# Reading a Lysine-Rich Helix: An Antibody Fv Against a Cobalamin-Pathway Enzyme

A single lysine sits at the heart of this site, reached by both antibody chains at once. It belongs to the target, the bifunctional adenosylcobinamide kinase/adenosylcobinamide-phosphate guanylyltransferase from Peribacillus, an enzyme of cobalamin biosynthesis. The binder is an antibody Fv. Structures and outcomes alike were computed from models, and none has been checked by experiment.

Target sequence: MLIFITGGVRSGKSTFAENLLTSSLPTGETPHYIATSIYSDGEMSSRIRKHQLDRELSGYTWITWEKSKDIHEMCNHLPENSFVLLDCMTTWLNNELFSEVFEGSEDWMKVKFQKEKMNHILHGIESLKKHCSKVILVSNEVSYEPIMDKGLVFQYVKIMGKLHQEIVGISNQAYLIQHGVPILMKGLVLK

Starting design, heavy then light: VH: QVQLVQSGAEVKKPGASVKVSCKASGYTSTDPFNQWVRQAPGQGLEWMGEIAFVSTFTEYTENFKDRVTMTRDTSTSTVYMELSSLRSEDTAVYYCARDIPSDEDDVPFVVWGQGTLVTVSS VL: DIQMTQSPSSLSASVGDRVTITCGASENIGDYLNWYQQKPGKAPKLLIYGADNLEDGVPSRFSGSGSGTDFTLTISSLQPEDFATYYCQNDGGFIETFGQGTKVEIK

The two are predicted to dock like this:
Amino acid sequence: MLIFITGGVRSGKSTFAENLLTSSLPTGETPHYIATSIYSDGEMSSRIRKHQLDRELSGYTWITWEKSKDIHEMCNHLPENSFVLLDCMTTWLNNELFSEVFEGSEDWMKVKFQKEKMNHILHGIESLKKHCSKVILVSNEVSYEPIMDKGLVFQYVKIMGKLHQEIVGISNQAYLIQHGVPILMKGLVLK
Amino acid sequence: QVQLVQSGAEVKKPGASVKVSCKASGYTSTDPFNQWVRQAPGQGLEWMGEIAFVSTFTEYTENFKDRVTMTRDTSTSTVYMELSSLRSEDTAVYYCARDIPSDEDDVPFVVWGQGTLVTVSS
Amino acid sequence: DIQMTQSPSSLSASVGDRVTITCGASENIGDYLNWYQQKPGKAPKLLIYGADNLEDGVPSRFSGSGSGTDFTLTISSLQPEDFATYYCQNDGGFIETFGQGTKVEIK
Repeated sequence: MLIFITGGVRSGKSTFAENLLTSSLPTGETPHYIATSIYSDGEMSSRIRKHQLDRELSGYTWITWEKSKDIHEMCNHLPENSFVLLDCMTTWLNNELFSEVFEGSEDWMKVKFQKEKMNHILHGIESLKKHCSKVILVSNEVSYEPIMDKGLVFQYVKIMGKLHQEIVGISNQAYLIQHGVPILMKGLVLK
Repeated sequence: QVQLVQSGAEVKKPGASVKVSCKASGYTSTDPFNQWVRQAPGQGLEWMGEIAFVSTFTEYTENFKDRVTMTRDTSTSTVYMELSSLRSEDTAVYYCARDIPSDEDDVPFVVWGQGTLVTVSS
Repeated sequence: DIQMTQSPSSLSASVGDRVTITCGASENIGDYLNWYQQKPGKAPKLLIYGADNLEDGVPSRFSGSGSGTDFTLTISSLQPEDFATYYCQNDGGFIETFGQGTKVEIK
């Protein structure tokens, strides 16, 4: 089962996603968290502290994975029929498109490269969907603005928009979080 | 040596649907995009859209996006193009084509199927 | 969708003539342009990729040039087997449109 959650920065989407995963978690199962972000040590520590705090508040011990690219490989580490929260699609796309930009690569501007990376990401999501019992994907609206000209921002928004459309197409449920309020945009609320 | 073999010619009535298959033989890459191109009698080539093989990624032109559905079966190395709400103007030869990446990123290789004639007549 | 406009729509030429066909794109496509040759009853055949790269097995009398929005296919000395229809194709966008074609006929 695949659930897609979108919303703006500080919309409450991460908290909603975590609660949605744990509320449906069978007794004795362990929730898994995949962090796609590779931030500075301070940002990494903040995400770690957030998950530690959520464990204390929720009564769940999460297994945290750090995987910036090639998410399909997580199927080699995750138990079959596991319960997974992937946070987030925005950072995952950034990692796939821009990992070589500071090494001088301009491949991200090429549409064939963009299509290849979207295909790679969708393959990873479909692999997780088949391997896991439940996958929750969190995506920010364009909250990360690369230090680049407006041409990059425009192309990035188009790529993200196309990717979101494809993900909604393969999702069982899709939510939009607006000002802390979850809005079901696709599917039925599971009981 | 990759070959694309398409399903046989079809005759349809206006308002019906047609589903054309395209099977790859030889090497099956996990990365190719399969393209669909049609050519009406005496007319030029018209790119309809494409489908990725390893994922459900699709892209359609605006002219076809409301009537075309492309699917694939990875177990048989086959892609399908379904065109609905057929009109007489849809009478054409329908080609599938595959861009097969080499180890050299700068050298694309395009393989074409033999074409499938679809005739739409009352 | 990116529109591709070929010129001329048709031409008549003699064996040995230099033939030039142009293709204009409605948007900048870099050098992501392909040229195809098609003979009646046959699938198209790739001649040129990336605007100016000759496909293996294609005679050296074929050449491509251009970038951005303006592209040219040149046949330096037309041969009897070159009487066909030629198409450009955008390969730099998500939508990979063809030009309308240029028919090269014997004069």

Residues are numbered sequentially along each chain. The lysine is target Lys115. In the starting model, heavy Glu50 and light Glu96 formed salt bridges with it, while heavy Phe33, heavy Phe57 and light Phe94 lay against it. Around it, heavy Asp99 and light Asp91 paired with target Lys112, heavy Glu59 with Lys162, and heavy Arg72 with Glu126. Each mutant below was built on the current lead, which at first was this design.

## 1. Heavy F33Y + light F94L

Affinity annotation (heavy F33Y + light F94L): a large predicted decline from the current lead, which stayed in place. Heavy Phe33, in CDR-H1, had covered target Lys115 and Asn119; light Phe94, in CDR-L3, had covered Val111, Lys115 and Met118. The mutant could not be placed reliably, so its new contacts are unknown. Leucine gives up an aromatic ring beside the lysine, a plausible cost, but the pair does not separate the two edits.

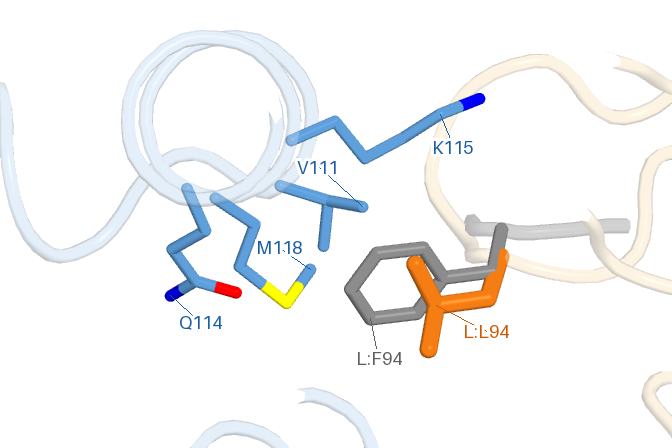
Close-up of light F94L with target Val111, Gln114, Lys115 and Met118; the old side chain is gray, the new one orange and the target's residues blue. Each close-up shows one of several predicted models, with close polar atoms joined by dashes; the text counts only contacts that most of the models share.

## 2. Heavy F57L + heavy T58N

The binding call for heavy F57L + T58N against the target was a large predicted loss, and the current lead was kept. Both residues sit in CDR-H2. Phe57 had nestled among target Lys115, Met118, Leu122 and Lys162, and the backbone of Thr58 had hydrogen-bonded to Lys162. No trustworthy arrangement emerged for the mutant. Leucine offers less surface than phenylalanine, which may have weakened the greasy contact, though T58N could be equally responsible.

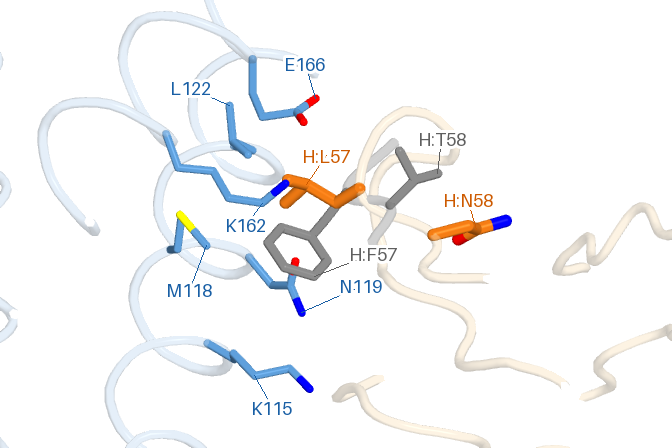
Close-up of heavy F57L and T58N with target Lys115, Met118, Asn119, Leu122, Lys162 and Glu166.

## 3. Heavy E50P + heavy F57P

Binding with heavy E50P + F57P was predicted to worsen greatly, so neither edit was carried forward. Glu50, in CDR-H2, had held target Lys115 through a salt bridge, and Phe57 had supplied the aromatic contact described above. The model could not settle the mutant against the target. Proline has neither glutamate's charge nor phenylalanine's ring, so both interactions were probably forfeited; their separate shares are unknown.

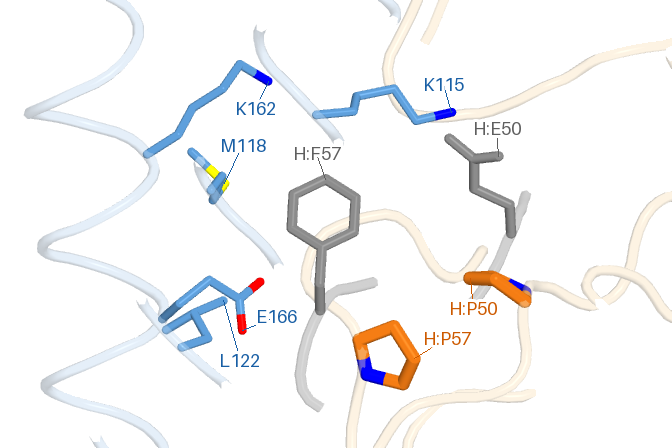
Close-up of heavy F57P and E50P with target Lys115, Met118, Leu122, Lys162 and Glu166.

## 4. Heavy S55N + light G93P

Against the current lead, the heavy S55N + light G93P mutant lost heavily on predicted affinity and was set aside. Heavy Ser55, in CDR-H2, had hydrogen-bonded to target Asn119 and rested on Leu122 and His123. Light Gly93, in CDR-L3, had made only slight contact with Val111 and Lys115. The mutant's binding mode was too uncertain to interpret. Asparagine is bulkier than serine and may have crowded a close contact, but the proline is an equal suspect.

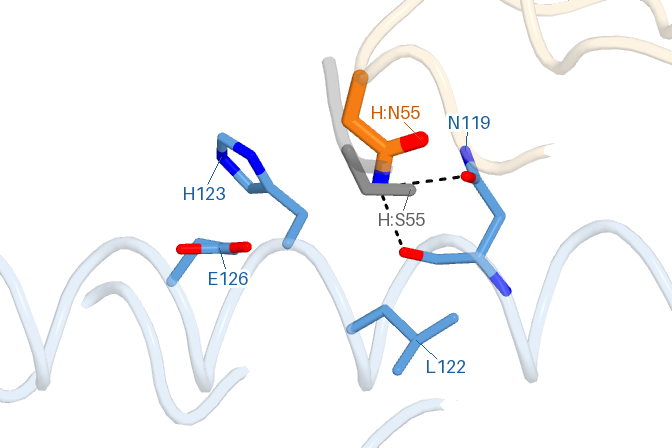
Close-up of heavy S55N with target Asn119, Leu122, His123 and Glu126.

## 5. Light Y32W

Against the current lead, light Y32W was predicted to leave a poorer binder, by a clear rather than drastic margin, and the lead did not change. Tyr32, in CDR-L1, lay against target Lys110, at the edge of the site. Tryptophan lay against the same lysine. The listed contact therefore survived, and the contacts do not explain the decline.

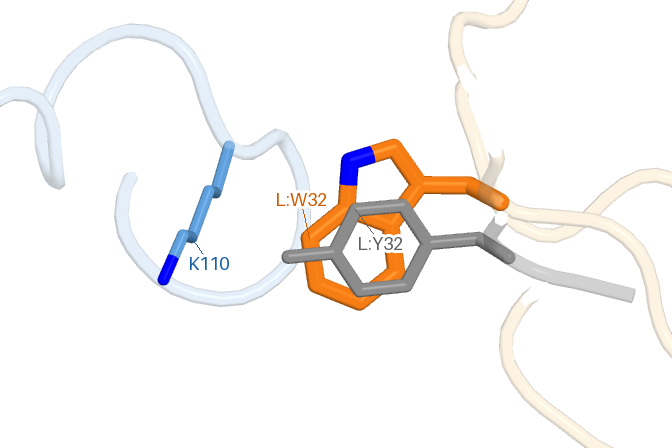
Close-up of light Y32W with target Lys110.

## 6. Heavy D31Y + light Y32W

Affinity annotation (heavy D31Y + light Y32W): a large predicted decline from the current lead, which again stood. Heavy Asp31, in CDR-H1, had only grazed target Asn119, while light Tyr32 had touched Lys110. This time the complex had no dependable geometry. Light Y32W alone had cost less, so adding heavy D31Y seems to have made matters worse, perhaps because it removes an acid from a binder facing many lysines.

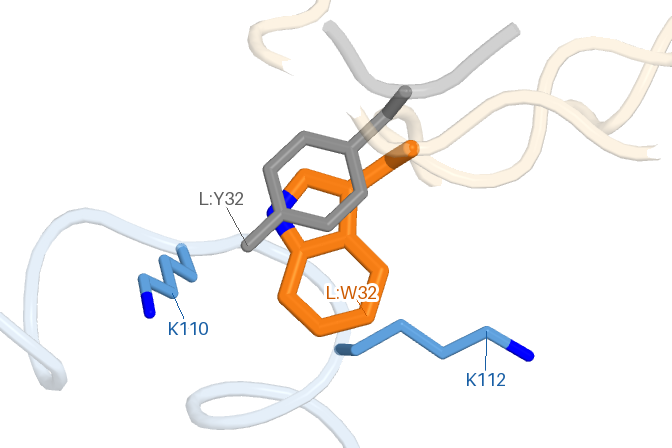
Close-up of light Y32W with target Lys110 and Lys112.

## 7. Heavy T56H + light F94D

The binding call for heavy T56H + light F94D against the target was a large predicted loss, and the lead was unchanged. Heavy Thr56, in CDR-H2, had bonded to target Glu126 through both backbone and side chain, and had also touched Ile170. Light Phe94 had covered Val111, Lys115 and Met118. The mutant's contacts could not be resolved. Aspartate could in principle attract Lys115, but it lacks an aromatic surface, which may matter more here; the part played by T56H is unknown.

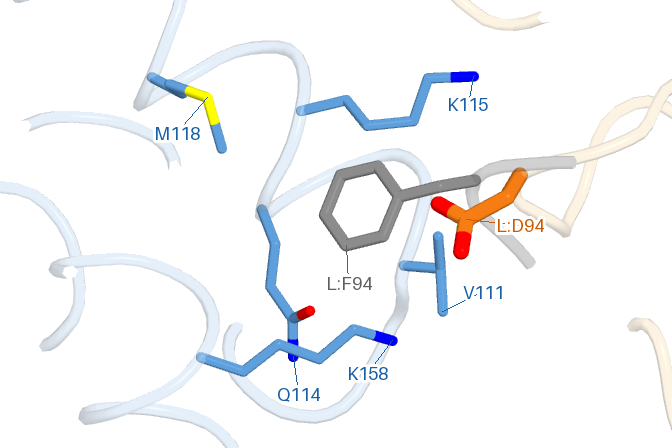
Close-up of light F94D with target Val111, Gln114, Lys115, Met118 and Lys158.

## 8. Heavy A52T + heavy D99E

Binding with heavy A52T + D99E was predicted to worsen greatly, and the lead remained as it was. Ala52, in CDR-H2, had brushed target Asn119; Asp99, in CDR-H3, had formed a salt bridge with Lys112. The model offered no reliable position for the mutant. Glutamate keeps the negative charge, so charge loss cannot be the reason. Both new side chains are larger, and poorer fit is a reasonable guess, without showing which edit mattered.

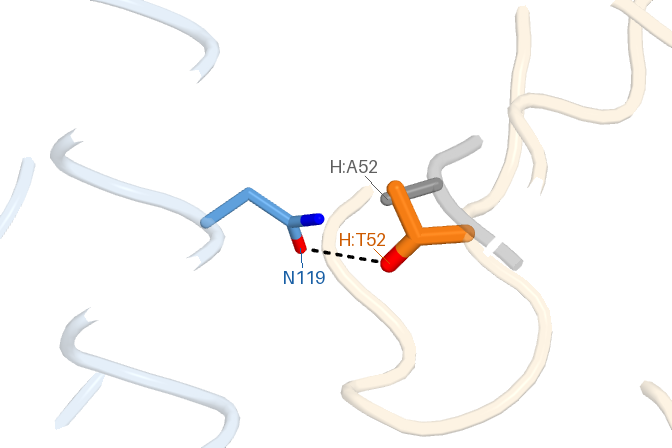
Close-up of heavy A52T with target Asn119.

## 9. Heavy S55N + light G93A

Against the current lead, the heavy S55N + light G93A mutant lost heavily on predicted affinity, and the lead was retained. The heavy edit was the one from trial 4, at the serine that meets target Asn119, Leu122 and His123; the light edit put a small methyl group near Val111 and Lys115. Again the docking was unresolved. Since heavy S55N came with a large drop beside either light-chain edit, its added bulk is a fair suspect, though it was never tried alone.

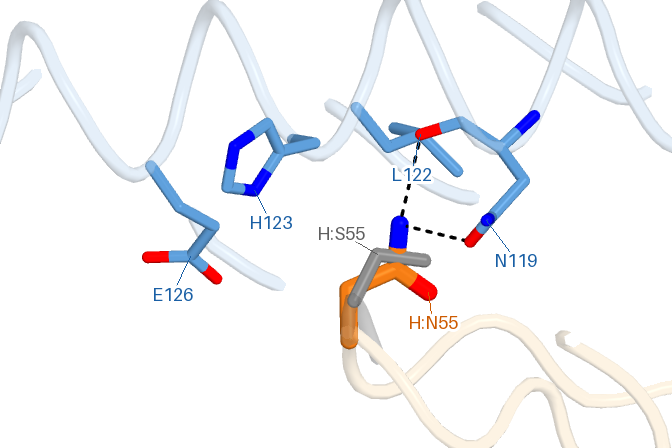
Close-up of heavy S55N with target Asn119, Leu122, His123 and Glu126.

## 10. Heavy T56D

Against the current lead, heavy T56D was predicted to leave a much poorer binder, and it was not adopted. Thr56 had been bonded to target Glu126 and had rested on Ile170. With aspartate there, the model lost its confidence in the complex. This was a single edit, so the drop belongs to it. The likely reason is charge: an acid was set beside the target's own glutamate.

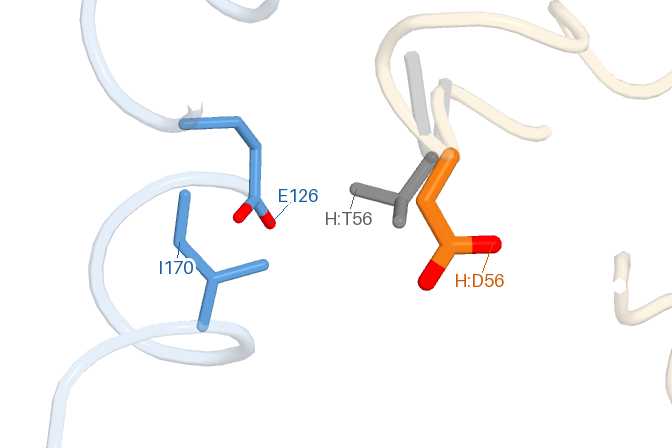
Close-up of heavy T56D with target Glu126 and Ile170.

## 11. Heavy T58I

Affinity annotation (heavy T58I): a large predicted decline from the current lead, which was kept. Thr58's listed contact was a backbone hydrogen bond to target Lys162, which isoleucine does not rule out in principle. The mutant had no well-defined pose, so whether the bond survived cannot be said. The edit swaps a polar side chain for a greasy one, but the contacts alone do not account for so large an effect.

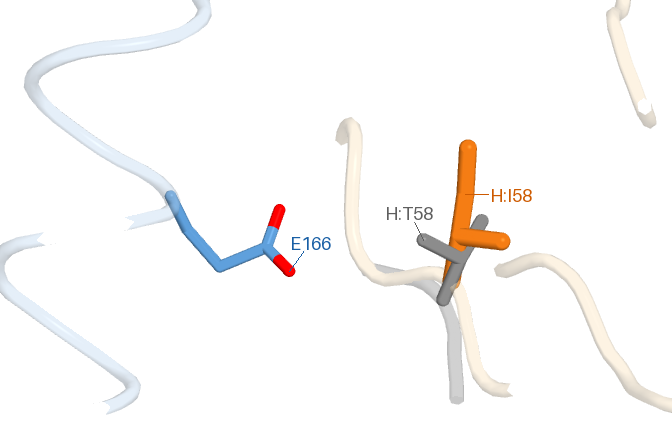
Close-up of heavy T58I with target Glu166.

## 12. Heavy S55Q

The binding call for heavy S55Q against the target was a large predicted loss, and the lead held its place. Ser55 had bonded to target Asn119 and sat against Leu122 and His123. Glutamine gave no interpretable interface. It is polar, as serine is, so polarity alone was evidently not enough; its greater size is the likelier problem, and this time no second edit shares the blame.

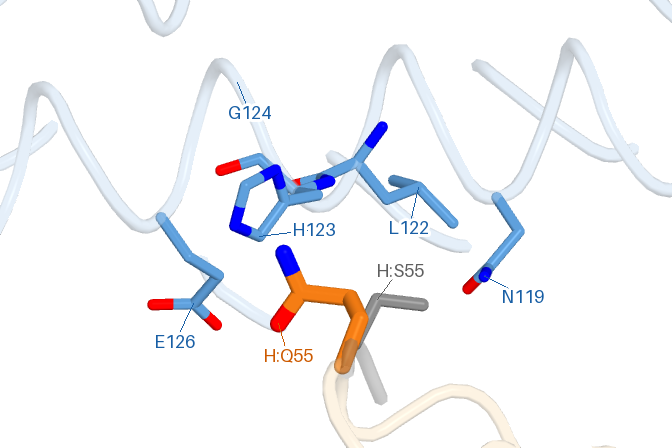
Close-up of heavy S55Q with target Asn119, Leu122, His123, Gly124 and Glu126.

## 13. Light F94W

Binding with light F94W was predicted to improve clearly, and the mutant became the current lead. Phe94 had covered target Val111, Lys115 and Met118. Trp94 covered Val111, Gln114 and Lys115, hydrogen-bonded to Gln114, and made a backbone hydrogen bond to Lys115. Contact with Met118 was given up. Tryptophan keeps an aromatic surface and adds hydrogen-bonding ability, which probably suits this mix of greasy and polar neighbors.

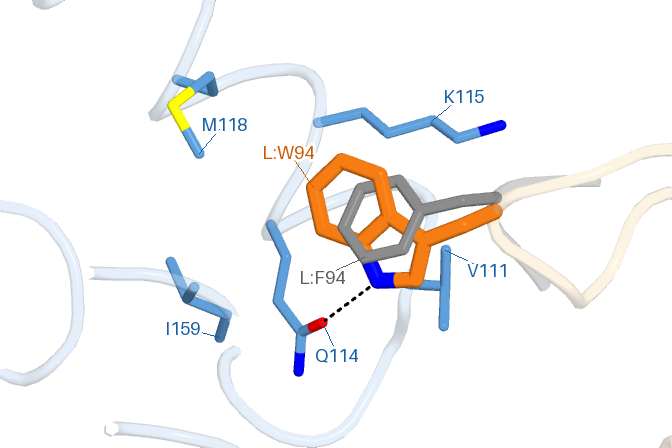
Close-up of light F94W with target Val111, Gln114, Lys115, Met118 and Ile159.

## 14. Heavy F57W

Against the current lead, now carrying light Trp94, the heavy F57W mutant clearly lost on predicted affinity and was dropped. In this lead, Phe57 lay against target Met118, Leu122, Lys162 and Glu166. Trp57 gained Lys115 but let go of Lys162. Elsewhere, three interactions disappeared: the heavy Thr58 backbone bond to Lys162, the heavy Arg72 salt bridge with Glu126, and the light Trp94 bond to Gln114. Heavy Asp106 also came near Glu116, a like charge. The larger ring probably disturbed its surroundings more than its own contact repaid.

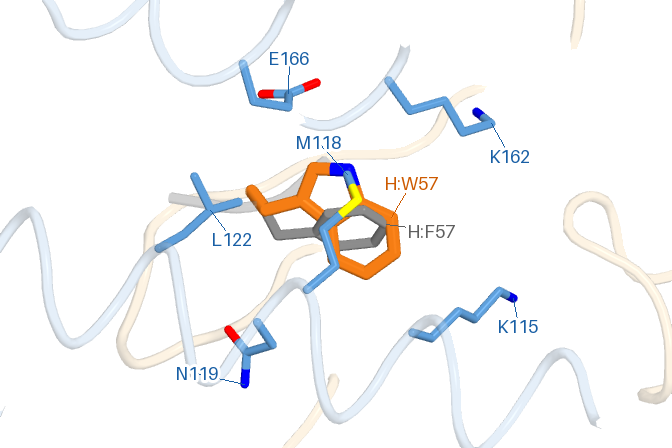
Close-up of heavy F57W with target Lys115, Met118, Asn119, Leu122, Lys162 and Glu166.

## 15. Heavy T30D + light G93S

Against the current lead, heavy T30D + light G93S was predicted to leave a clearly better binder, and both edits were carried forward. Heavy position 30, in CDR-H1, had no lasting contact with the target before or after. Light Gly93 had made a backbone hydrogen bond to target Lys115; Ser93 only skimmed Val111 and Lys115. Meanwhile heavy Glu50 gained packing against Lys115. An added acid may favor a lysine-rich surface at a distance, but the contacts do not clearly explain the gain or divide it between the edits.

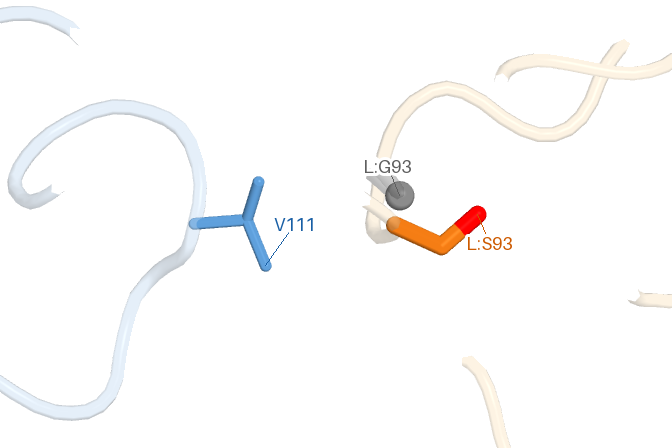
Close-up of light G93S with target Val111.

## The final design

The best design was the last mutant, carrying light F94W, heavy T30D and light G93S. It was predicted to be far better than the start, with a confidently modelled interface.

Final design, heavy then light: VH: QVQLVQSGAEVKKPGASVKVSCKASGYTSDDPFNQWVRQAPGQGLEWMGEIAFVSTFTEYTENFKDRVTMTRDTSTSTVYMELSSLRSEDTAVYYCARDIPSDEDDVPFVVWGQGTLVTVSS VL: DIQMTQSPSSLSASVGDRVTITCGASENIGDYLNWYQQKPGKAPKLLIYGADNLEDGVPSRFSGSGSGTDFTLTISSLQPEDFATYYCQNDGSWIETFGQGTKVEIK

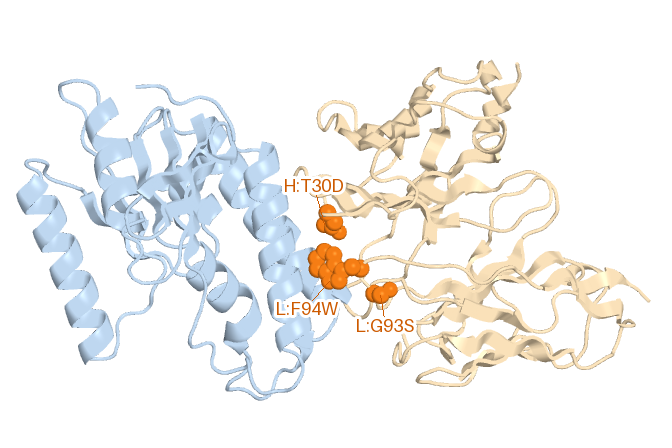
The whole final complex, with the target pale blue, the binder pale orange and the side chains that differ from the start shown as orange spheres.

## What this target wants from a binder

The predictions favor acids around the lysines: heavy Glu50 and light Glu96 at target Lys115, light Asp91 at Lys112, and heavy Glu59 at Lys162. Of these, only Glu50 was edited, and only alongside F57P, so their importance is inferred mainly from the contacts.

At light position 94 they favor a broad aromatic, with tryptophan ahead of phenylalanine; leucine and aspartate appeared only in losing pairs. Heavy position 57 is best left as phenylalanine: tryptophan alone was worse, and leucine and proline fell in pairs.

Heavy position 55 favors a small serine against Asn119, Leu122 and His123. Heavy position 56 favors threonine, and an acid should be avoided there, facing Glu126. Heavy Thr58 is also best kept, for reasons the contacts leave open. Light Tyr32 is preferable to tryptophan.

Light position 93 and heavy position 30 remain less certain. Serine and aspartate there came with a predicted gain, but only together.